# A minibinder against SH3 domain and tetratricopeptide repeat-containing protein 1-like

The starting design is a 64-residue, three-helix minibinder: MSRRELLDVLREAGTFKNRRQFIRKFFERAGIKPDDSFYREIEDFASLVYRRFKVQAKAAARRR

Its target is a sequence, possibly a single domain, from the Cercopithecinae SH3 domain and tetratricopeptide repeat-containing protein 1-like: MRALVLTPVSDSSDSRAYKSSLDYTKRSLEIFIDLQRKEKEAHAWLQAGRIYYILRQSELVDLYIQVAQNVDLYTGNPNLGLELFEAAGDIFFNGAWEREEGMSFYRDQSLPLAMTMGNRKVELQLQLCNKLVALLATLEKPQEGLEFAYMALALSITLG

Predicted starting complex, target first:
Amino acid sequence: MRALVLTPVSDSSDSRAYKSSLDYTKRSLEIFIDLQRKEKEAHAWLQAGRIYYILRQSELVDLYIQVAQNVDLYTGNPNLGLELFEAAGDIFFNGAWEREEGMSFYRDQSLPLAMTMGNRKVELQLQLCNKLVALLATLEKPQEGLEFAYMALALSITLG
Amino acid sequence: MSRRELLDVLREAGTFKNRRQFIRKFFERAGIKPDDSFYREIEDFASLVYRRFKVQAKAAARRR
Repeated sequence: MRALVLTPVSDSSDSRAYKSSLDYTKRSLEIFIDLQRKEKEAHAWLQAGRIYYILRQSELVDLYIQVAQNVDLYTGNPNLGLELFEAAGDIFFNGAWEREEGMSFYRDQSLPLAMTMGNRKVELQLQLCNKLVALLATLEKPQEGLEFAYMALALSITLG
Repeated sequence: MSRRELLDVLREAGTFKNRRQFIRKFFERAGIKPDDSFYREIEDFASLVYRRFKVQAKAAARRR
């Protein structure tokens, strides 16, 4: 979808609001870093990435999300990792551009991690499979979605 | 910039003497051309990454 790359948001009132929110998020990051509040820090890195996505600044989106994932590695908390990978995918899933990145976060990171946690995360596994089916359909790749549709059926039987 | 290259730069943050040296190396690796708005946003990012490293290094030194 190269032809659908939109220009950055101009200096409208909406753009100023998002830039103010971004500044607040960056100041929160400094605080969470200083206090070593790693879970809050990871979420703040992700929130900045979300705001940059709204502002159409593609390179900065990826940079901030990758730091959020790096912070998670130092926690050793797989539940935080699941939250971050799902939330990263949701940025792109709910948006209008770069939707292929959402598929990568769900298929290659969030779902495999949830699967290693087995029956404790069956509801999350089902939710991710359903999101992958929907996302692959919008990417005009429904055949690739069949695998996840079959997984969703099996998981829903498990849930009863 | 690729995810692998970014992770390599983040791991290297501890090898730099100061924030300015780290930021300069980050721009070189990222291949980012200076312009007013994008340069500032990348500088903000690099400064936050360096801040994170400094705090972690201080905490590690105290555990020793």

All structures and binding outcomes here come from computation, and none has been measured.

The binder's helix 3 makes most of the contact. Its Phe45 and Leu48 meet the target's Trp45 and hydrophobic neighbours, while its Glu41, Asp44, Arg51 and Arg52 form salt bridges. Helix 1 lies along the target's Leu63, Gln66 and Val67. Each mutant is built on, and compared with, the best design so far, called the template.

## Helix 3 and the surface around the target's Trp45

Does the F26N, L48N, R51K mutant bind better than the template?

Prediction: No, binding declines. The binder's position 26 lets go of the target's Leu63, and Lys51 bridges to the target's Asp34 but no longer to Glu30. The binder's Asn48 puts a polar amide against the target's Leu29, Ile33 and Trp45, a plausible cost, though these mutations cannot be separated.

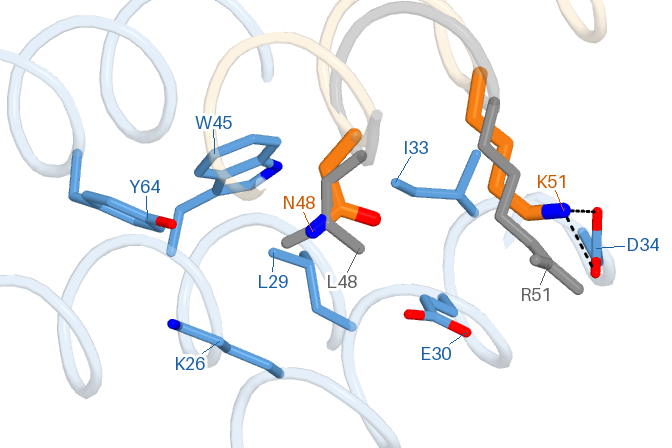
L48N and R51K (old side chains gray, new ones orange) beside the target's Leu29, Glu30, Asp34 and Trp45 (blue). Here and below, any dashes link polar atoms that lie close in one sampled model; the text counts only contacts that most of the models share.

Do R3H, L6H and L48D leave affinity intact?

Prediction: No, affinity drops. The binder's Asp48 loses leucine's packing on the target's Lys26 and Leu29 and sits near the target's Glu30, where like charges probably repel. The histidines in helix 1 also lose the target's Gln66.

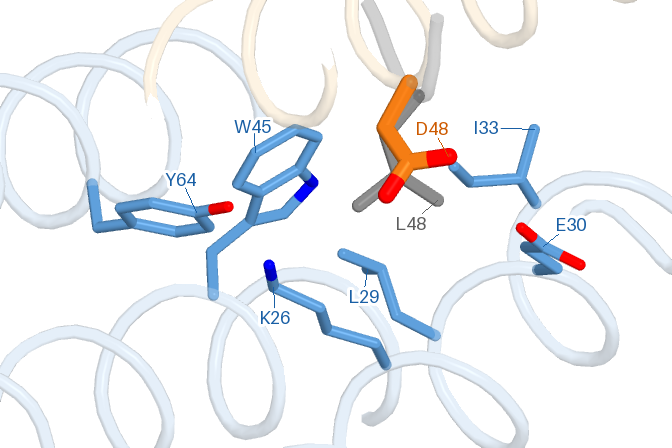
L48D with the target's Lys26, Leu29, Glu30 and Trp45.

What would you anticipate from Q21G and V55I?

Prediction: Essentially no change. The binder's position 21 has no lasting contact either way, and its Ile55 rests on the target's Ile33 and Gln36 just as valine does.

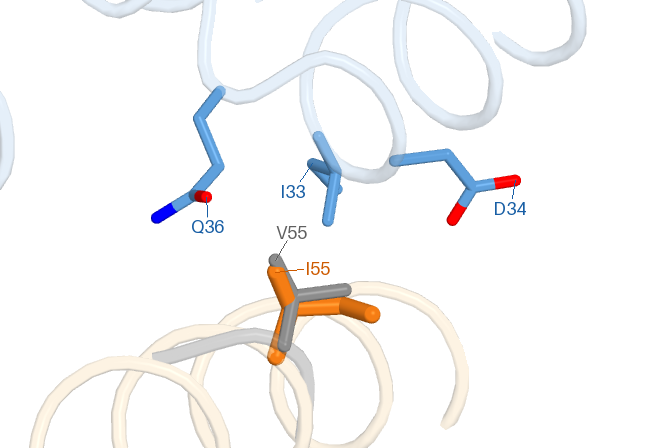
V55I with the target's Ile33 and Gln36.

Is binding improved by I42Y and F45I?

Prediction: Yes, binding improves, and this mutant becomes the template. The binder's Tyr42 keeps the target's Leu60 and also reaches Leu63. Its smaller Ile45 gives up the target's Val67 but holds Trp45, Leu63 and Tyr64, and the binder's Val49 now meets that tryptophan too. Moving the aromatic bulk one turn along the helix may fit this hydrophobic surface better, though neither mutation is tested alone.

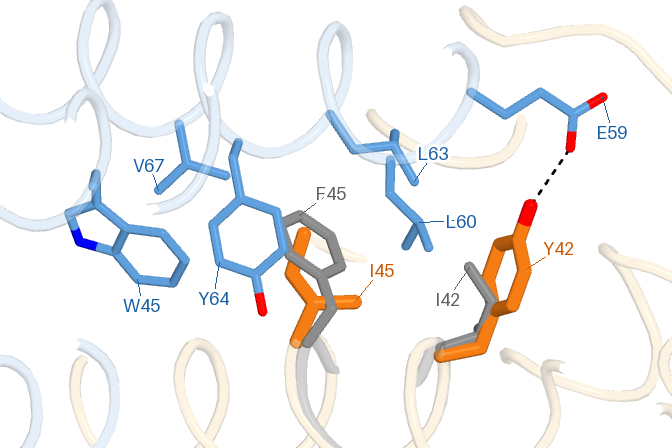
F45I and I42Y with the target's Trp45, Leu60, Leu63 and Tyr64.

Does affinity survive L7N, E41Q and L48G?

Prediction: No, it falls. The binder's Gly48 has no side chain to cover the target's Leu29 and Trp45, and glycine tends to destabilize helices. Its Asn7 only grazes the target's Gln66, where leucine covers Leu63 as well. Its Gln41 trades polar bonds with the target's Lys26 and Tyr52 for a hydrogen bond to Gln57.

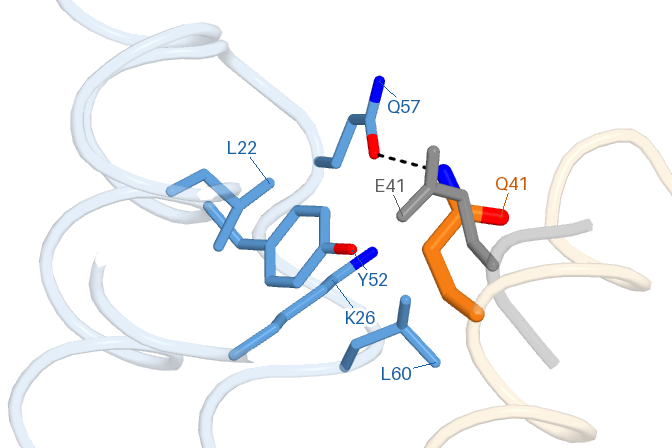
E41Q with the target's Lys26, Tyr52 and Gln57.

## The binder's loop and the acidic rim

If you tried F38Y and R51K, what would you expect?

Prediction: Much the same binding. Either ring at the binder's loop position 38 lies against the target's Gln57. The binder's Lys51 loses the salt bridge to the target's Glu30 but keeps the one to Asp34. This suggests that the first mutant's decline comes from F26N or L48N.

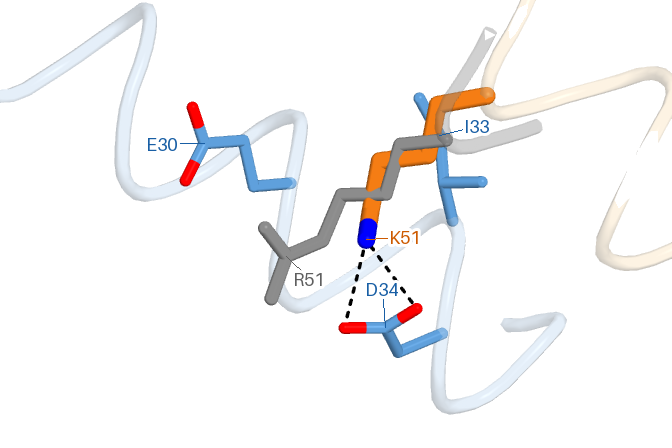
R51K with the target's Glu30, Ile33 and Asp34.

Do F38Y and R51K improve binding when V49T joins them?

Prediction: No, binding is on a par. The binder's Thr49 drops valine's packing on the target's Trp45 and Val67. The pose shifts, and the binder's Glu41 loses its polar bonds to the target's Lys26 and Tyr52. New contacts, including the binder's Tyr38 on the target's Glu59 and Leu60, may compensate.

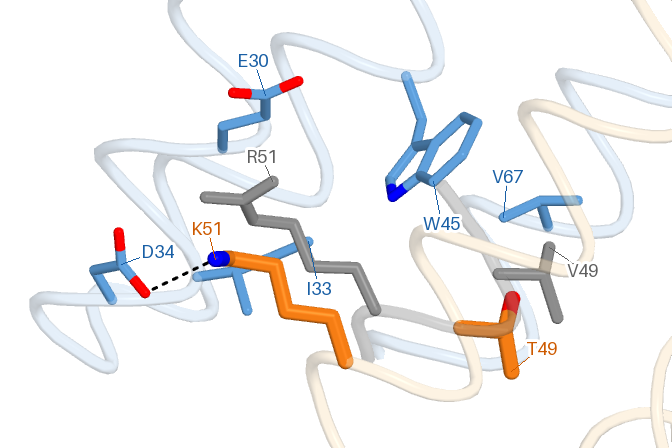
R51K and V49T with the target's Asp34, Trp45 and Val67.

Is affinity preserved with L7I, Y42F and R52L?

Prediction: Yes, it is intact. The binder's Ile7 and Phe42 keep their predecessors' contacts, so the tyrosine hydroxyl seems dispensable. Its Leu52 retains only the target's Ile33, giving up Trp45, Val71 and the salt bridge to the target's Glu41. The contacts do not explain why this costs so little.

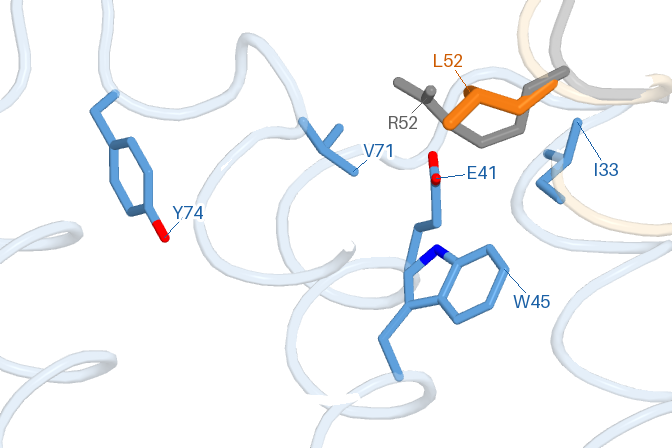
R52L with the target's Ile33, Glu41, Trp45 and Val71.

What should follow from L6Q, F38G and R51H?

Prediction: Little or no change. The binder's Gln6 merely brushes the target's Leu63, and Gly38 leaves the target's Gln57. The binder's His51 replaces arginine's salt bridges with a hydrogen bond to the target's Asp34. These contacts appear to contribute little in this template.

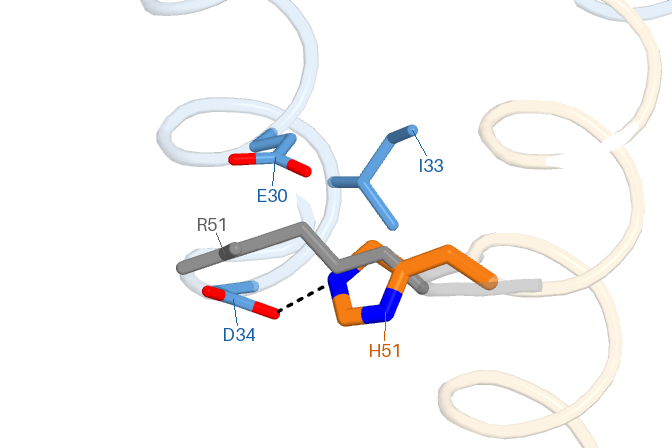
R51H with the target's Glu30, Ile33 and Asp34.

## Facing the target's Lys26 and Tyr52

Does a mutant with R3K, F38L and E41D outdo the template?

Prediction: Yes, binding improves, and all three mutations carry forward. The binder's Asp41 keeps glutamate's salt bridge to the target's Lys26 and hydrogen bond to Tyr52, perhaps at less cost in flexibility. Its Leu38 still meets the target's Gln57, while Lys3 lies against the target's Glu59 and Asp62 without arginine's salt bridge. Such similar contacts leave the source of the gain unclear.

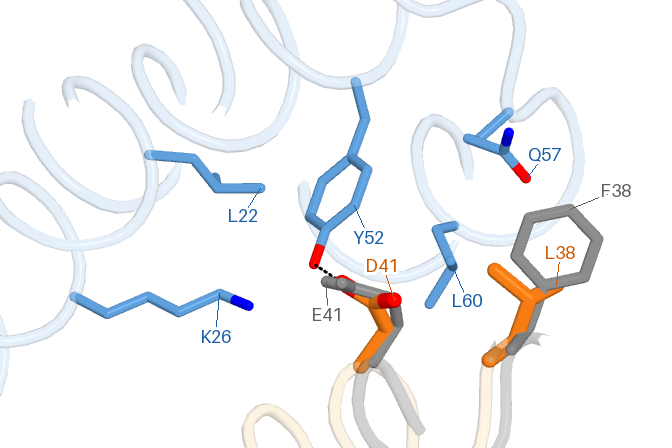
E41D and F38L with the target's Lys26, Tyr52 and Gln57.

Does affinity hold with K3P, F22Y and D41P?

Prediction: No, affinity drops. The binder's Pro41 loses aspartate's bonds to the target's Lys26 and Tyr52, although its backbone hydrogen-bonds to the target's Tyr64. Pro3 leaves the target's Glu59 and Asp62, and the binder's position 22 stays out of contact. Proline lacks a backbone NH, so disturbed helices may be part of the cost.

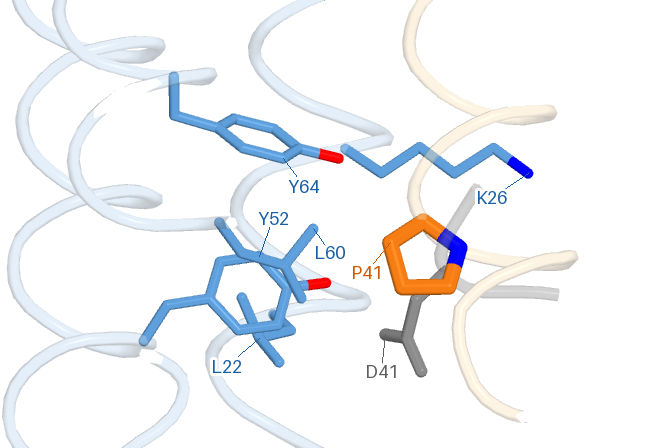
D41P with the target's Lys26, Tyr52 and Tyr64.

What outcome would you anticipate for L7Y, D41Q and Q56H?

Prediction: Essentially no change. This time the binder's Gln41 hydrogen-bonds to the target's Lys26 and Tyr52, so a charge seems optional here. The binder's Tyr7 exchanges the target's Leu63 for Val67, and its His56 just skims the target's Lys38.

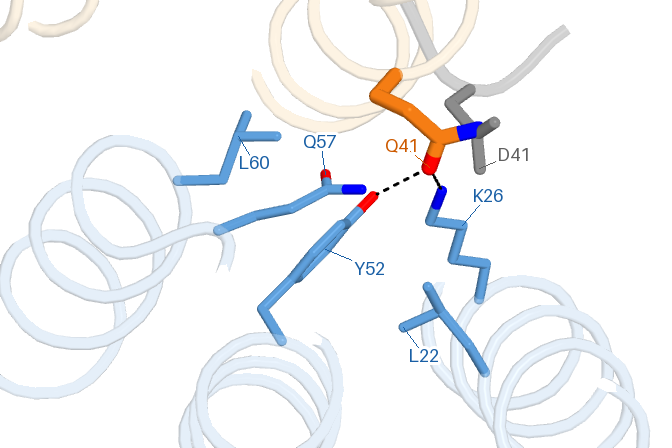
D41Q with the target's Lys26, Tyr52 and Leu60.

## Helix 1 and the target's Leu63 to Val71

Do L6F and N18T strengthen binding?

Prediction: No, binding is on a par. The binder's Phe6 spans the target's Leu63, Gln66 and Val67, where leucine reaches only Leu63. But the binder's Leu7 loses its hold on the target's Leu63 and Gln66, possibly cancelling the benefit. Its position 18 stays off the interface.

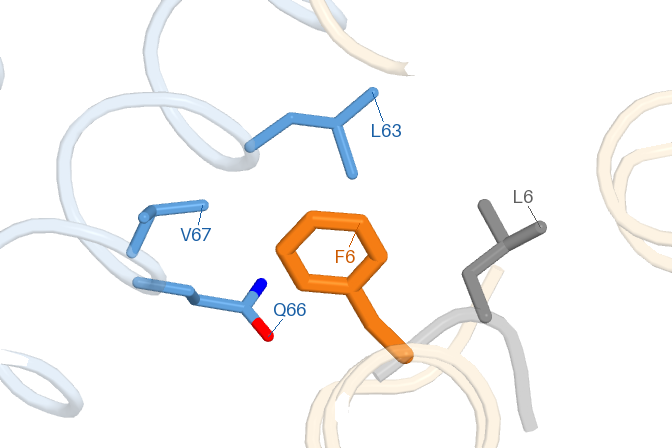
L6F with the target's Leu63, Gln66 and Val67, the old binder laid onto the new pose.

Is affinity unchanged when L6F comes with L7D and V55L?

Prediction: No, affinity actually increases, giving a new template. The binder's Phe6 covers the same patch, while its Asp7 and the backbone of Lys3 hydrogen-bond to the target's Gln66. The binder's Leu10 settles onto the target's Val67 and Asn70, and its Leu55 keeps Ile33 but leaves Gln36. Since L6F brings no predicted gain in the previous mutant, its companions probably matter. A polar position 7 may complement the ring better than a competing leucine does.

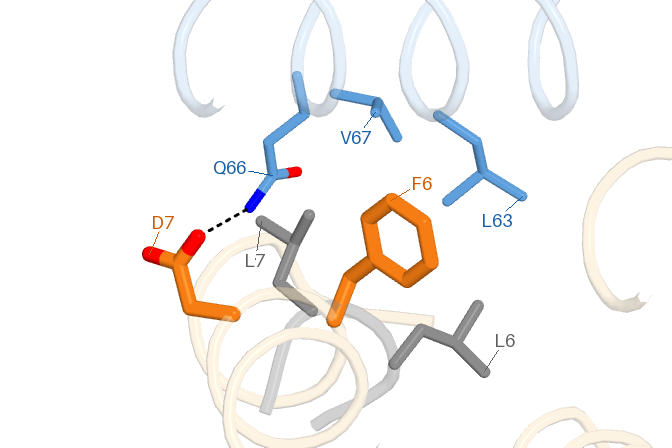
L6F and L7D with the target's Leu63, Gln66 and Val67, the old binder laid onto the new pose.

What would you expect of F6N, F26L and L38Y?

Prediction: A large decline. The binder's Asn6 loses the target's Val67, its Leu10 leaves Asn70, and its Lys3 backbone releases Gln66. The binder's Leu26 gains packing on the target's Leu60 and Leu63, while Tyr38 loses Leu60. F6N is a likely contributor, although an earlier template tolerates glutamine there. With Leu7 gone, helix 1 may depend more on the ring.

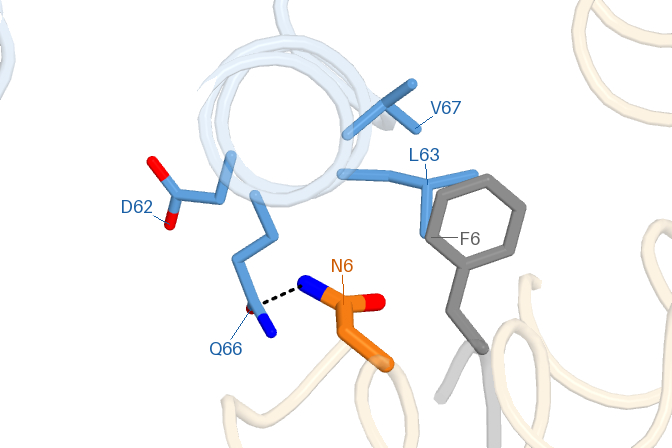
F6N with the target's Leu63, Gln66 and Val67.

Is the F6M, L10A, R52Y mutant a better binder than the template?

Prediction: No, binding declines steeply. The binder's Met6 loses the target's Leu63, and Ala10 is too short to reach the target's Val67 and Asn70. The binder's Tyr52 gives up the salt bridge to the target's Glu41 but gains hydrogen bonds to Asn70 and the Val71 backbone. That bridge appears dispensable in the R52L mutant, so weaker helix 1 packing is a reasonable suspect, though the new ring may also contribute.

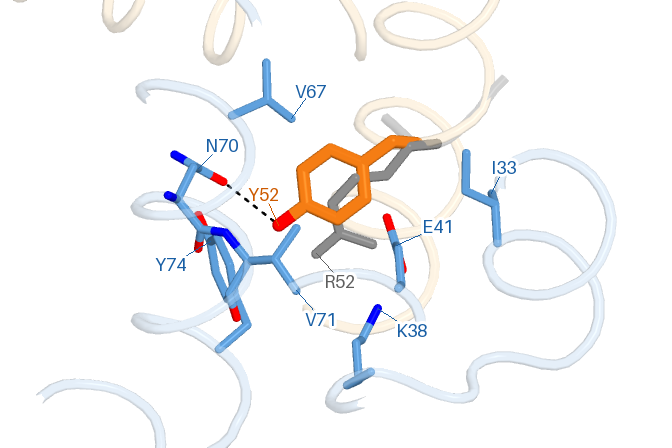
R52Y with the target's Ile33, Glu41, Asn70 and Val71.

## What the target wants

The best design carries R3K, L6F, L7D, F38L, E41D, I42Y, F45I and V55L. It is predicted to bind far better than the start, with a confidently modelled interface.

Its sequence is: MSKREFDDVLREAGTFKNRRQFIRKFFERAGIKPDDSLYRDYEDIASLVYRRFKLQAKAAARRR

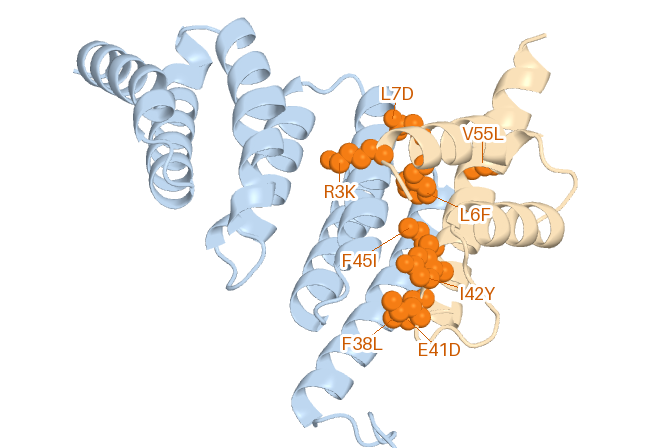
The whole final complex, target pale blue and binder pale orange, with side chains that differ from the start as orange spheres.

The predictions favor a hydrophobic centre on the binder's helix 3: an aromatic residue at 42 over the target's Leu60 and Leu63, isoleucine at 45 against Trp45 and Tyr64, and leucine at 48 over Leu29 and Trp45. On helix 1, they favor Phe6 and Leu10 around the target's Val67, with Asp7 hydrogen-bonding to its Gln66. The binder's position 41 suits a polar side chain that reaches the target's Lys26 and Tyr52, with aspartate in the best design. Binder positions 38, 51 and 55 are more permissive, and 52 tolerates leucine.

The changes to avoid, each seen only alongside other mutations, are a polar residue or glycine at binder position 48, prolines at 3 and 41, and trimming Phe6 or Leu10 once helix 1 rests on them.